Engineer: How does a small helical protein grip a surface where nonpolar side chains sit among charged ones? It has to cover the former without stranding the latter. The target is the putative HNH nuclease YajD from Eubacteriales, and the binder is a 64-residue minibinder.

Target sequence: MALKKLCAKCGRIIDYGNRYCDRCQVIADKMKKDRSKNYNRNNRDKETQSFYNSSEWKAIVSVVKLRDQGLCLHCLSKNKLSYYNAIHHIEELKENKDKALDIDNLICLCRSCHAKIHSEYKTKNKSELQNKLRELVGGYNKVL

Starting binder: QKTEAQKFLEVILATEKFMTKEEIREQLENFEDFLDFFEKHGLSEEDFKKFLEARKRFEEKARQ

Modelled complex:
């Protein structure tokens, strides 16, 4: 007996190992967007560049932007509306790779808040600031 | 307790009601990346059905 799963589009039962049933595969192939990324010409570390170009990271970015409504949560906590500029790892990528894709470890920040927080991360206040950022993410999730 | 895939799905479901039509279309373009994520990180059959139902709703709303 072959293992079975659900077609990712219509929910029809199909053989394991395929994402779509035959009909939905034809539709998906027709609607397929070019998913290759523009090659980043920056001379950044290849490991870091590979991470930020990964499909996993792109999926995470989309979801974090949805969660935070494209707004800086730090500004929002002060009753200010500011569009985000960057998604910040609360525990930095080099600090904890196991949380690199954990959306509870990610927060949308505007340019000025991101710069301020990056500067404060160089001080003994880093751990306290990380806790505050976690609370902002956790508190906002409760509203959703 | 909650997996990354479960957290991921919950955000999609919770934010659907606030999405503009343009945001829905943007998310539809990302659905292959979402499927890649779920395949690597796992999702129960029950939760995967919820995702498929959401995809169906997104496709319908994008056509309106």
């Amino acid at each position: 007996m072959a293992l079975k799963k659900l077609c990712a589009k219509c929910g029809r039962i199909i053989d394991y190992g395929n994402r779509y049933c035959d009909r939905c595969q034809v539709i998906a192939d027709k609607m397929k967007k070019d998913r290759s990324k523009n090659y980043n010409r920056n001379n950044r570390d290849k490991e870091t560049q590979s991470f930020y170009n990964s499909s996993e990271w792109k999926a995470i970015v989309s979801v974090v932007k949805l969660r935070d409504q494209g707004l800086c949560l730090h500004c929002l906590s002060k009753n200010k509306l500011s569009y985000y500029n960057a998604i910040h790892h609360i525990e930095e990528l080099k600090e904890n790779k196991d949380k690199a894709l954990d959306i509870d470890n990610l927060i949308c920040l505007c340019r000025s808040c991101h710069a301020k927080i990056h500067s404060e991360y160089k001080t003994k206040n880093k751990s306290e600031l990380q806790n505050k950022l976690r609370e902002l993410v956790g508190g906002y999730n409760k509203v959703l | 307790q909650k997996t990354e895939a479960q957290k991921f799905l919950e955000v999609i479901l919770a934010t659907e009601k606030f999405m503009t039509k343009e945001e829905i279309r943007e998310q539809l373009e990302n659905f292959e990346d979402f499927l890649d994520f779920f395949e690597k990180h796992g999702l129960s059959e029950e939760d995967f059905k919820k995702f498929l139902e959401a995809r169906k709703r997104f496709e319908e709303k994008a056509r309106q």

Analyst: Every structure and outcome here is computed, and none is measured. At the start, the binder's first helix lies against the target's V63, L66 and the loop around D102. Its second helix meets the target's E56, A59 and S62 and reaches R19 and R35, while its third lies near K9.

Engineer: Binder N to D at position 30: good idea or bad idea for binding?

Analyst: Bad idea; predicted binding drops sharply. N30, in the second helix, hydrogen-bonds to the target's S62. Aspartate has a similar shape, but its charge may be costly to bury. With no reliable pose for this candidate, that is a guess. The starting design remains the current lead.

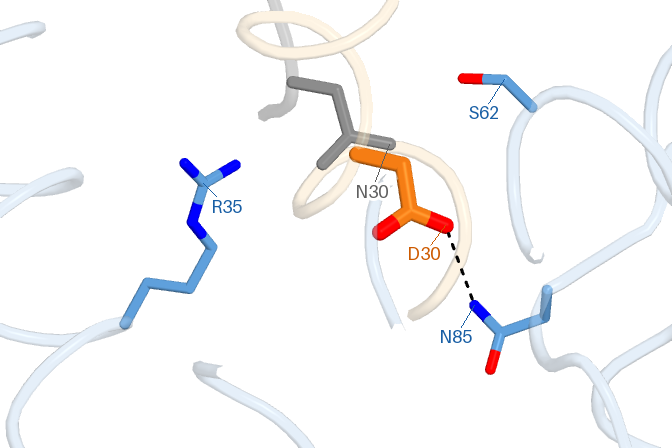
N to D at binder position 30 near target R35, S62 and N85, with the old side chain gray, the new one orange and target residues blue. Each close-up shows one of several predicted models, with close polar atoms joined by dashes; the description keeps to bonds found in a majority of the models.

Engineer: Evaluate E to Q at position 32.

Analyst: Predicted affinity decreases. E32, also in the second helix, forms a salt bridge with the target's R19, hydrogen-bonds to Y20 and rests against Y20 and R35. Glutamine lacks the charge for a salt bridge, which may matter, but its placement is uncertain. The edit is dropped.

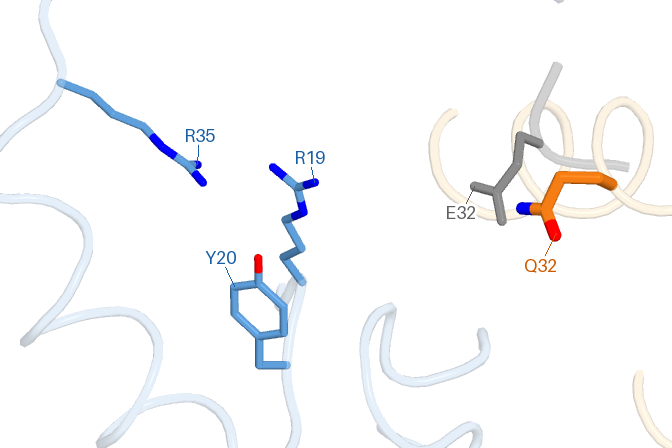
E to Q at binder position 32, with target R19, Y20 and R35.

Engineer: Verdict on E to D at position 26?

Analyst: Strongly detrimental, by prediction, so it is discarded. E26 only grazes the target's K65. Aspartate is shorter and less favorable in a helix, but no dependable pose emerges, and so faint a contact doesn't explain so large a loss.

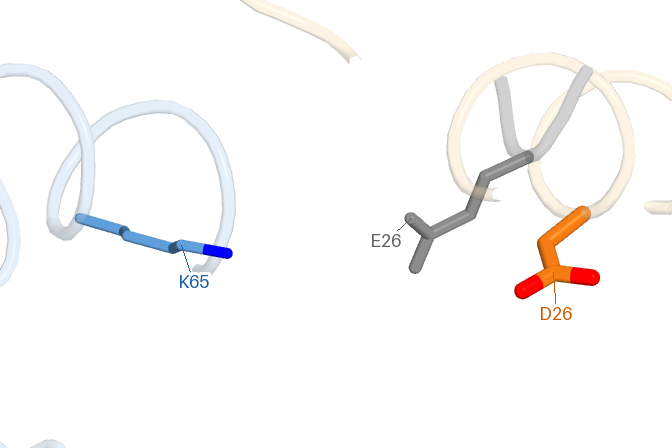
E to D at binder position 26, with target K65.

Engineer: Does F to Y at position 18 strengthen, weaken or preserve binding?

Analyst: Weakens it, by this estimate. F18, in the first helix, just brushes the target's L144. Tyrosine adds a hydroxyl to the ring, but the complex can't be placed with confidence and the cause is unclear. Phenylalanine stays.

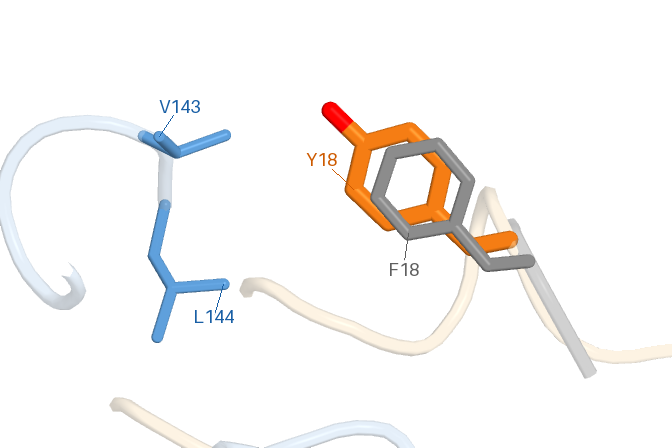
F to Y at binder position 18, with target V143 and L144.

Engineer: Is D to K at position 33 expected to keep, gain or lose binding?

Analyst: It is expected to lose binding. D33, in the second helix, pairs with the target's R35 and lies against A59. Lysine could be repelled by that arginine, though there is no trustworthy pose to check. The current lead is still the starting design.

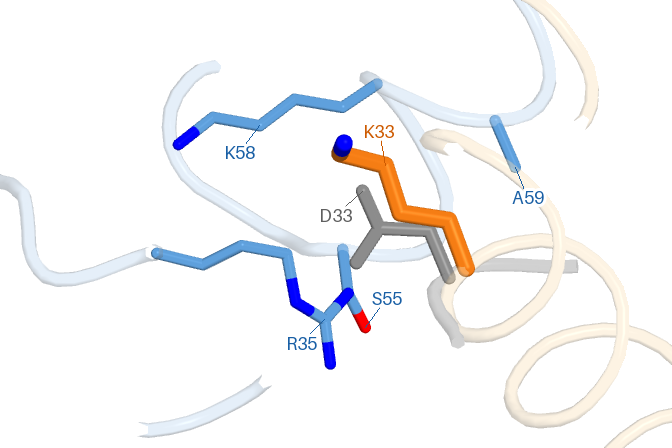
D to K at binder position 33, with target R35, S55, K58 and A59.

Engineer: Q to I at position 27: good idea or bad?

Analyst: Good idea; predicted affinity rises, and this becomes the current lead. Q27 rests on the target's L66, yet isoleucine only skims it. Elsewhere, binder E23 gains contact with target L66 and binder D33 with target S55, while binder N30 loses its hydrogen bond to target S62. The benefit may come from how the second helix settles.

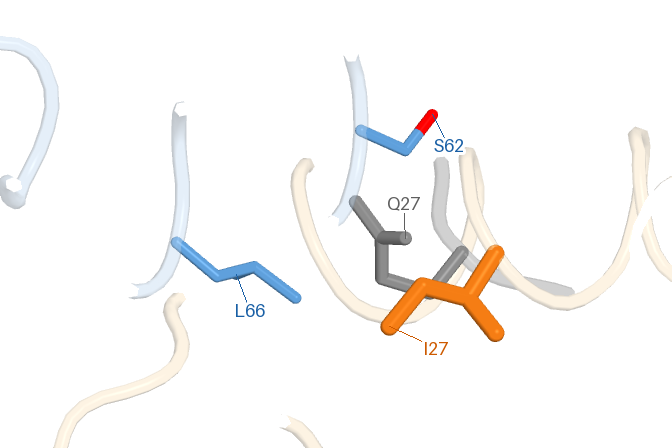
Q to I at binder position 27, with target S62 and L66.

Engineer: Evaluate F to L at position 34.

Analyst: Computed affinity decreases. F34 covers the target's A59 and S62, whereas leucine reaches only A59. Binder D36 also loses a hydrogen bond to target S55, and binder F37 leaves target I60. New contacts from binder K56 to target C10 don't compensate. The larger ring probably helps seat the second helix, and it stays.

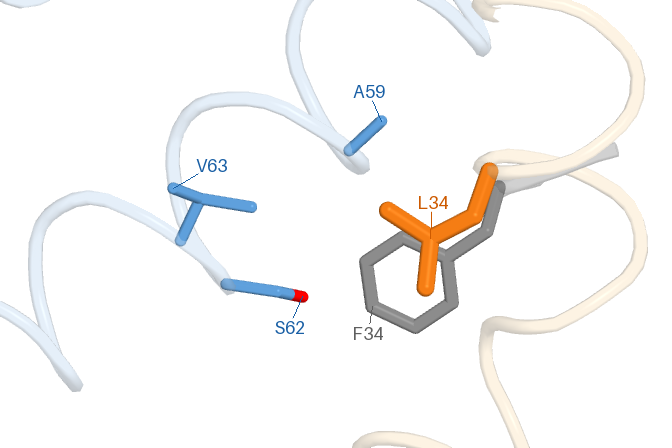
F to L at binder position 34, with target A59, S62 and V63.

Engineer: Verdict on E to Q at position 23?

Analyst: Neutral, as modelled. Both side chains lie against the target's L66, which suggests that this second-helix contact depends little on charge. The current lead keeps E23.

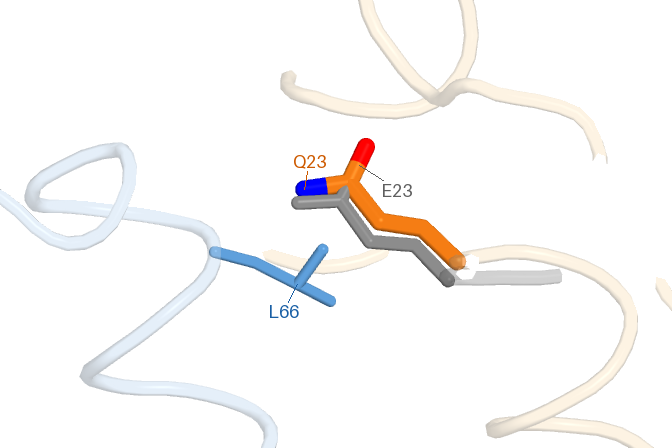
E to Q at binder position 23, with target L66.

Engineer: What is your best estimate for E to I at position 4?

Analyst: It strengthens predicted binding. E4, early in the first helix, presses against the target's D102, putting like charges close together. Isoleucine keeps the contact without the charge, so relief of repulsion is the likely reason. This candidate becomes the current lead.

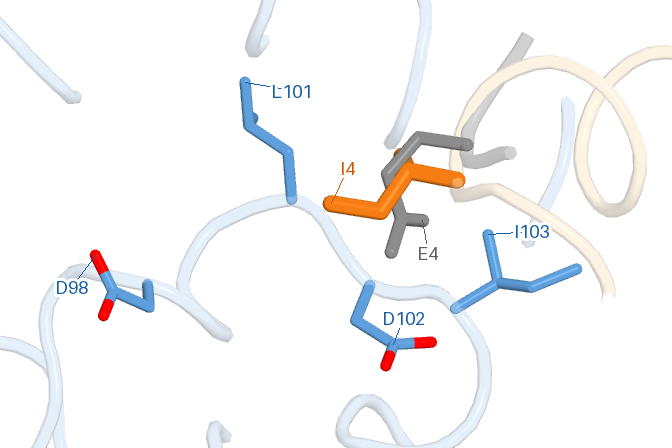
E to I at binder position 4, with target D98, L101, D102 and I103.

Engineer: Should R to V at position 55 keep, gain or lose binding?

Analyst: It is predicted to keep it. R55, in the third helix, hydrogen-bonds to the backbone of the target's A8, but also lies against the like-charged K9. Valine makes no lasting contact with the target. Losing an attraction and a repulsion together may cancel out. The edit isn't adopted.

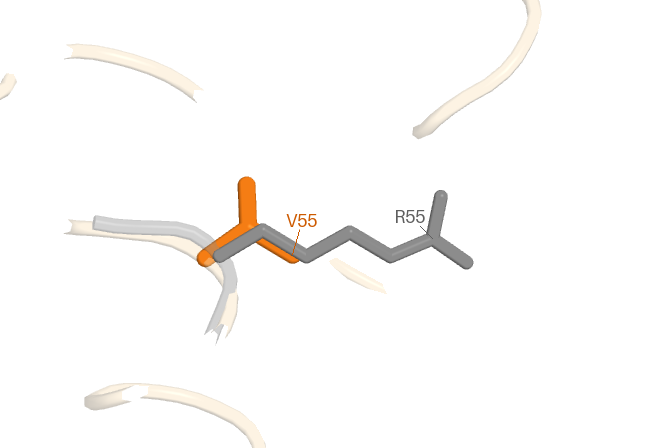
R to V at binder position 55, with the old binder laid onto the new pose and no target residue close enough to draw.

Engineer: F to V at position 8: good idea or bad?

Analyst: Good idea; modelled affinity rises. F8, in the first helix, spans the target's A59, I60 and V63, and valine retains only V63. However, the second helix gains contacts: binder E26 with target S62, binder I27 with target L66, and binder F34 with target V63. Perhaps the bulky ring holds that helix away. The valine candidate is now the current lead.

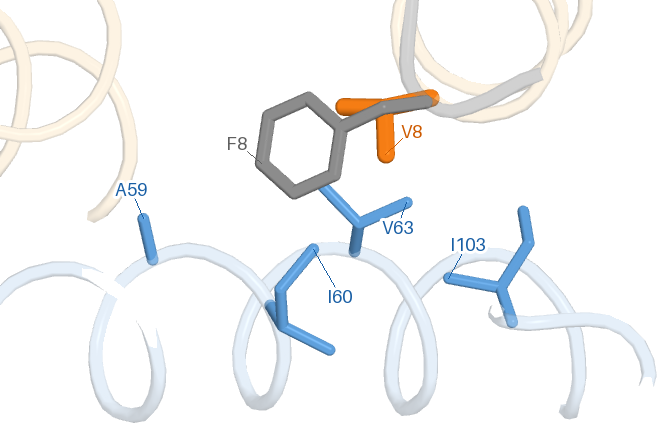
F to V at binder position 8, with target A59, I60, V63 and I103.

Engineer: Evaluate D to E at position 33.

Analyst: No discernible effect on predicted affinity. In the current lead, D33 rests on the target's S55. Glutamate does the same, and its extra length finds no new partner. The edit is set aside.

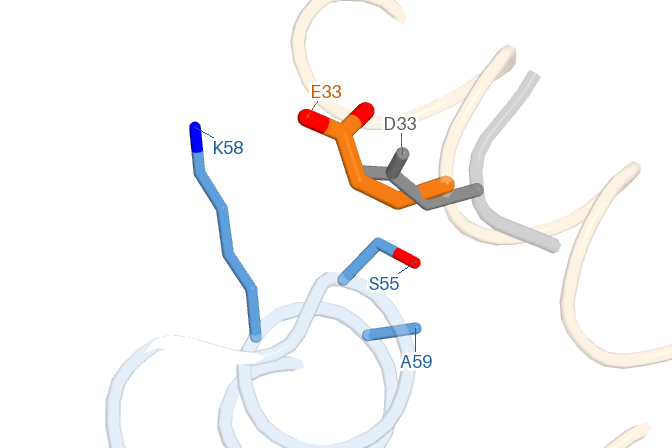
D to E at binder position 33, with target S55, K58 and A59.

Engineer: Verdict on F to V at position 37?

Analyst: Neutral, by prediction. F37, in the second helix, lies on the target's I60 and L101, while valine touches E56 instead. Binder D36 gains a hydrogen bond to target S55, but binder V8 and T15 lose target V63 and L144, respectively. These changes seem to balance, and the current lead keeps F37.

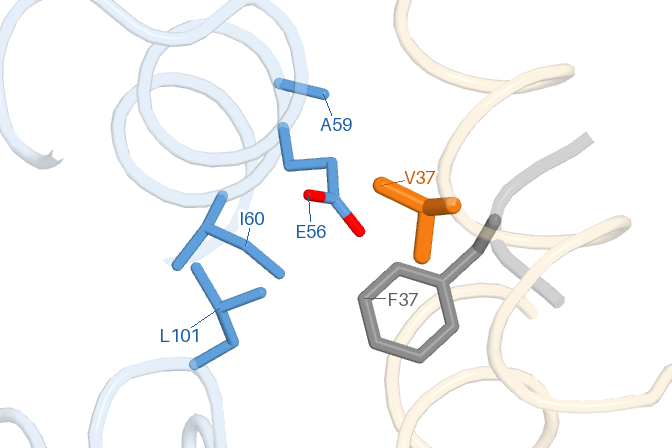
F to V at binder position 37, with target E56, A59, I60 and L101.

Engineer: Does F to Q at position 37 strengthen, weaken or preserve binding?

Analyst: Weakens it, by this estimate. Glutamine gives up the target's I60 and hardly reaches L101. Binder N30 and D33 gain hydrogen bonds to target S62 and S55, but D33 also nears the like-charged target E56, and binder I12 and T15 lose target V63 and L144. Since valine is tolerated, polarity is a likelier problem than loss of the ring. The edit is dropped.

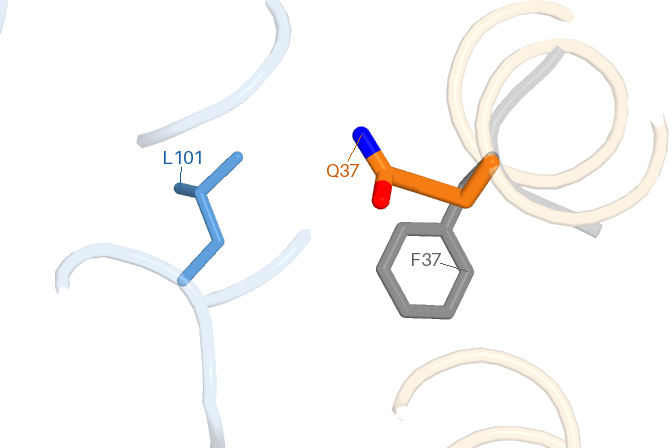
F to Q at binder position 37, with target L101 and the old binder laid onto the new pose.

Engineer: Is D to T at position 33 expected to keep, gain or lose binding?

Analyst: It is expected to gain binding. Aspartate rests only on the target's S55, while threonine fits against S55, E56 and A59. A compact, uncharged side chain with a methyl group plausibly suits a spot between an acid and an alanine better than the charged ones tried here. This becomes the current lead.

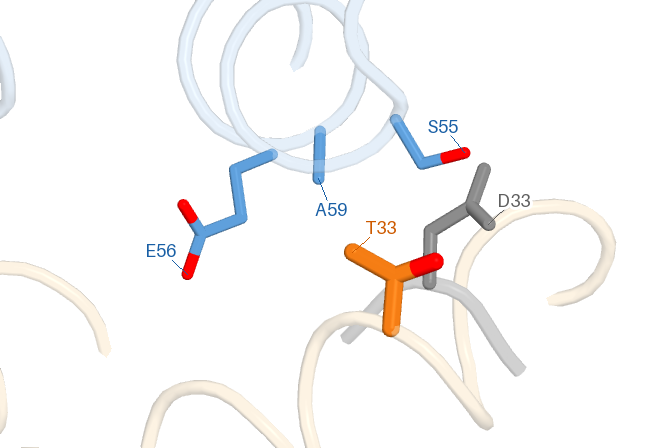
D to T at binder position 33, with target S55, E56 and A59.

Engineer: K to R at position 7: good idea or bad?

Analyst: Neither, really. Predicted binding holds steady. K7, in the first helix, forms salt bridges with the target's D102 and D104 and lies against I103. Arginine keeps the D104 bridge and the I103 contact, trading D102 for a hydrogen bond to target N141. Binder V8 and V11 also reach target I103. It looks like an even exchange, and lysine stays.

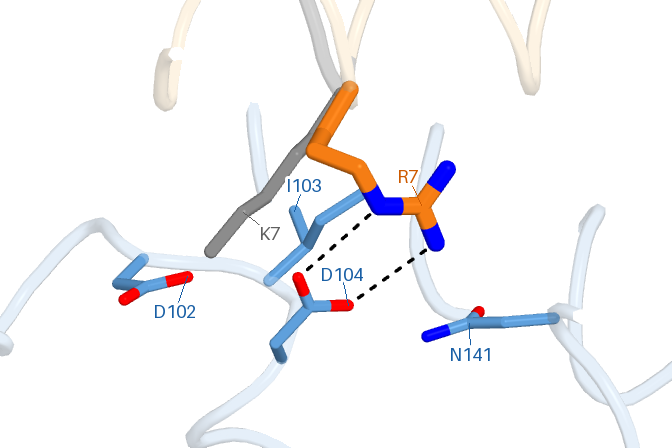
K to R at binder position 7, with target D102, I103, D104 and N141.

Engineer: Evaluate A to R at position 14.

Analyst: No discernible effect on computed affinity. A14, in the first helix, grazes the target's L144, and arginine merely brushes R67 and N141. The position seems peripheral, and the current lead is unchanged.

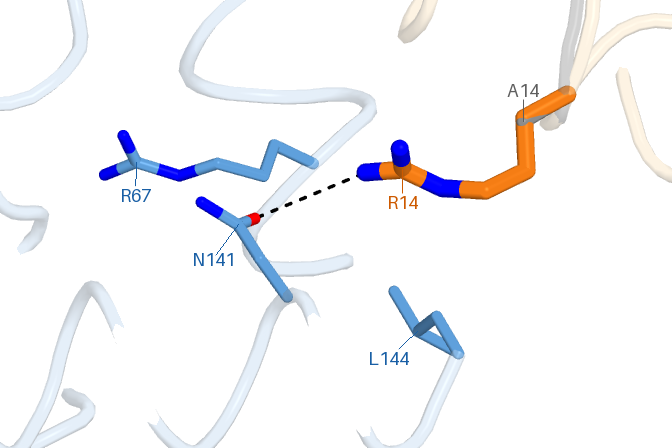
A to R at binder position 14, with target R67, N141 and L144.

Engineer: Verdict on K to R at position 40?

Analyst: Neutral, as modelled. K40, late in the second helix, forms a salt bridge with the target's E56, and so does arginine. Either positive group appears to serve, and the edit isn't carried forward.

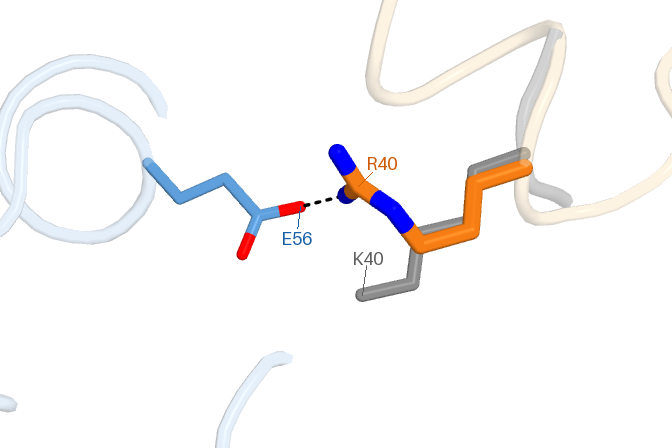
K to R at binder position 40, with target E56.

Engineer: Which design comes out best overall?

Analyst: The one combining E to I at position 4, F to V at position 8, Q to I at position 27 and D to T at position 33. It is predicted to bind far better than the start, and its interface is modelled with confidence.

Final binder: QKTIAQKVLEVILATEKFMTKEEIREILENFETFLDFFEKHGLSEEDFKKFLEARKRFEEKARQ

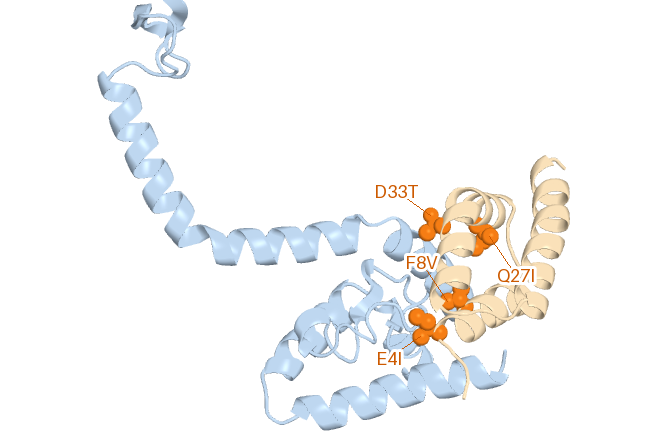
The whole final complex, with the target pale blue, the binder pale orange and side chains that differ from the start as orange spheres.

Engineer: So what does this target want from a binder?

Analyst: The predictions favor a largely nonpolar face on the binder's first two helices. Binder V8, V11, I12 and F34 gather around target V63, while binder T15, M19, E23 and I27 surround target L66. Position 8 does better with valine than with a ring, and position 34 better with a ring than with leucine. Position 37, near target I60 and L101, suits a nonpolar side chain, and position 33 suits compact, neutral threonine.

At the rim, they favor complementary charges: lysine or arginine at binder positions 7 and 40, facing the target's acidic loop and E56, and glutamate at binder position 26, facing target K65. An uncharged isoleucine at binder position 4 suits the spot beside target D102.

They argue against an acid at binder position 4 and glutamine at 37. In the starting design, they also disfavor aspartate at 26 or 30, glutamine at 32, tyrosine at 18 and lysine at 33, though the reasons for those losses remain uncertain.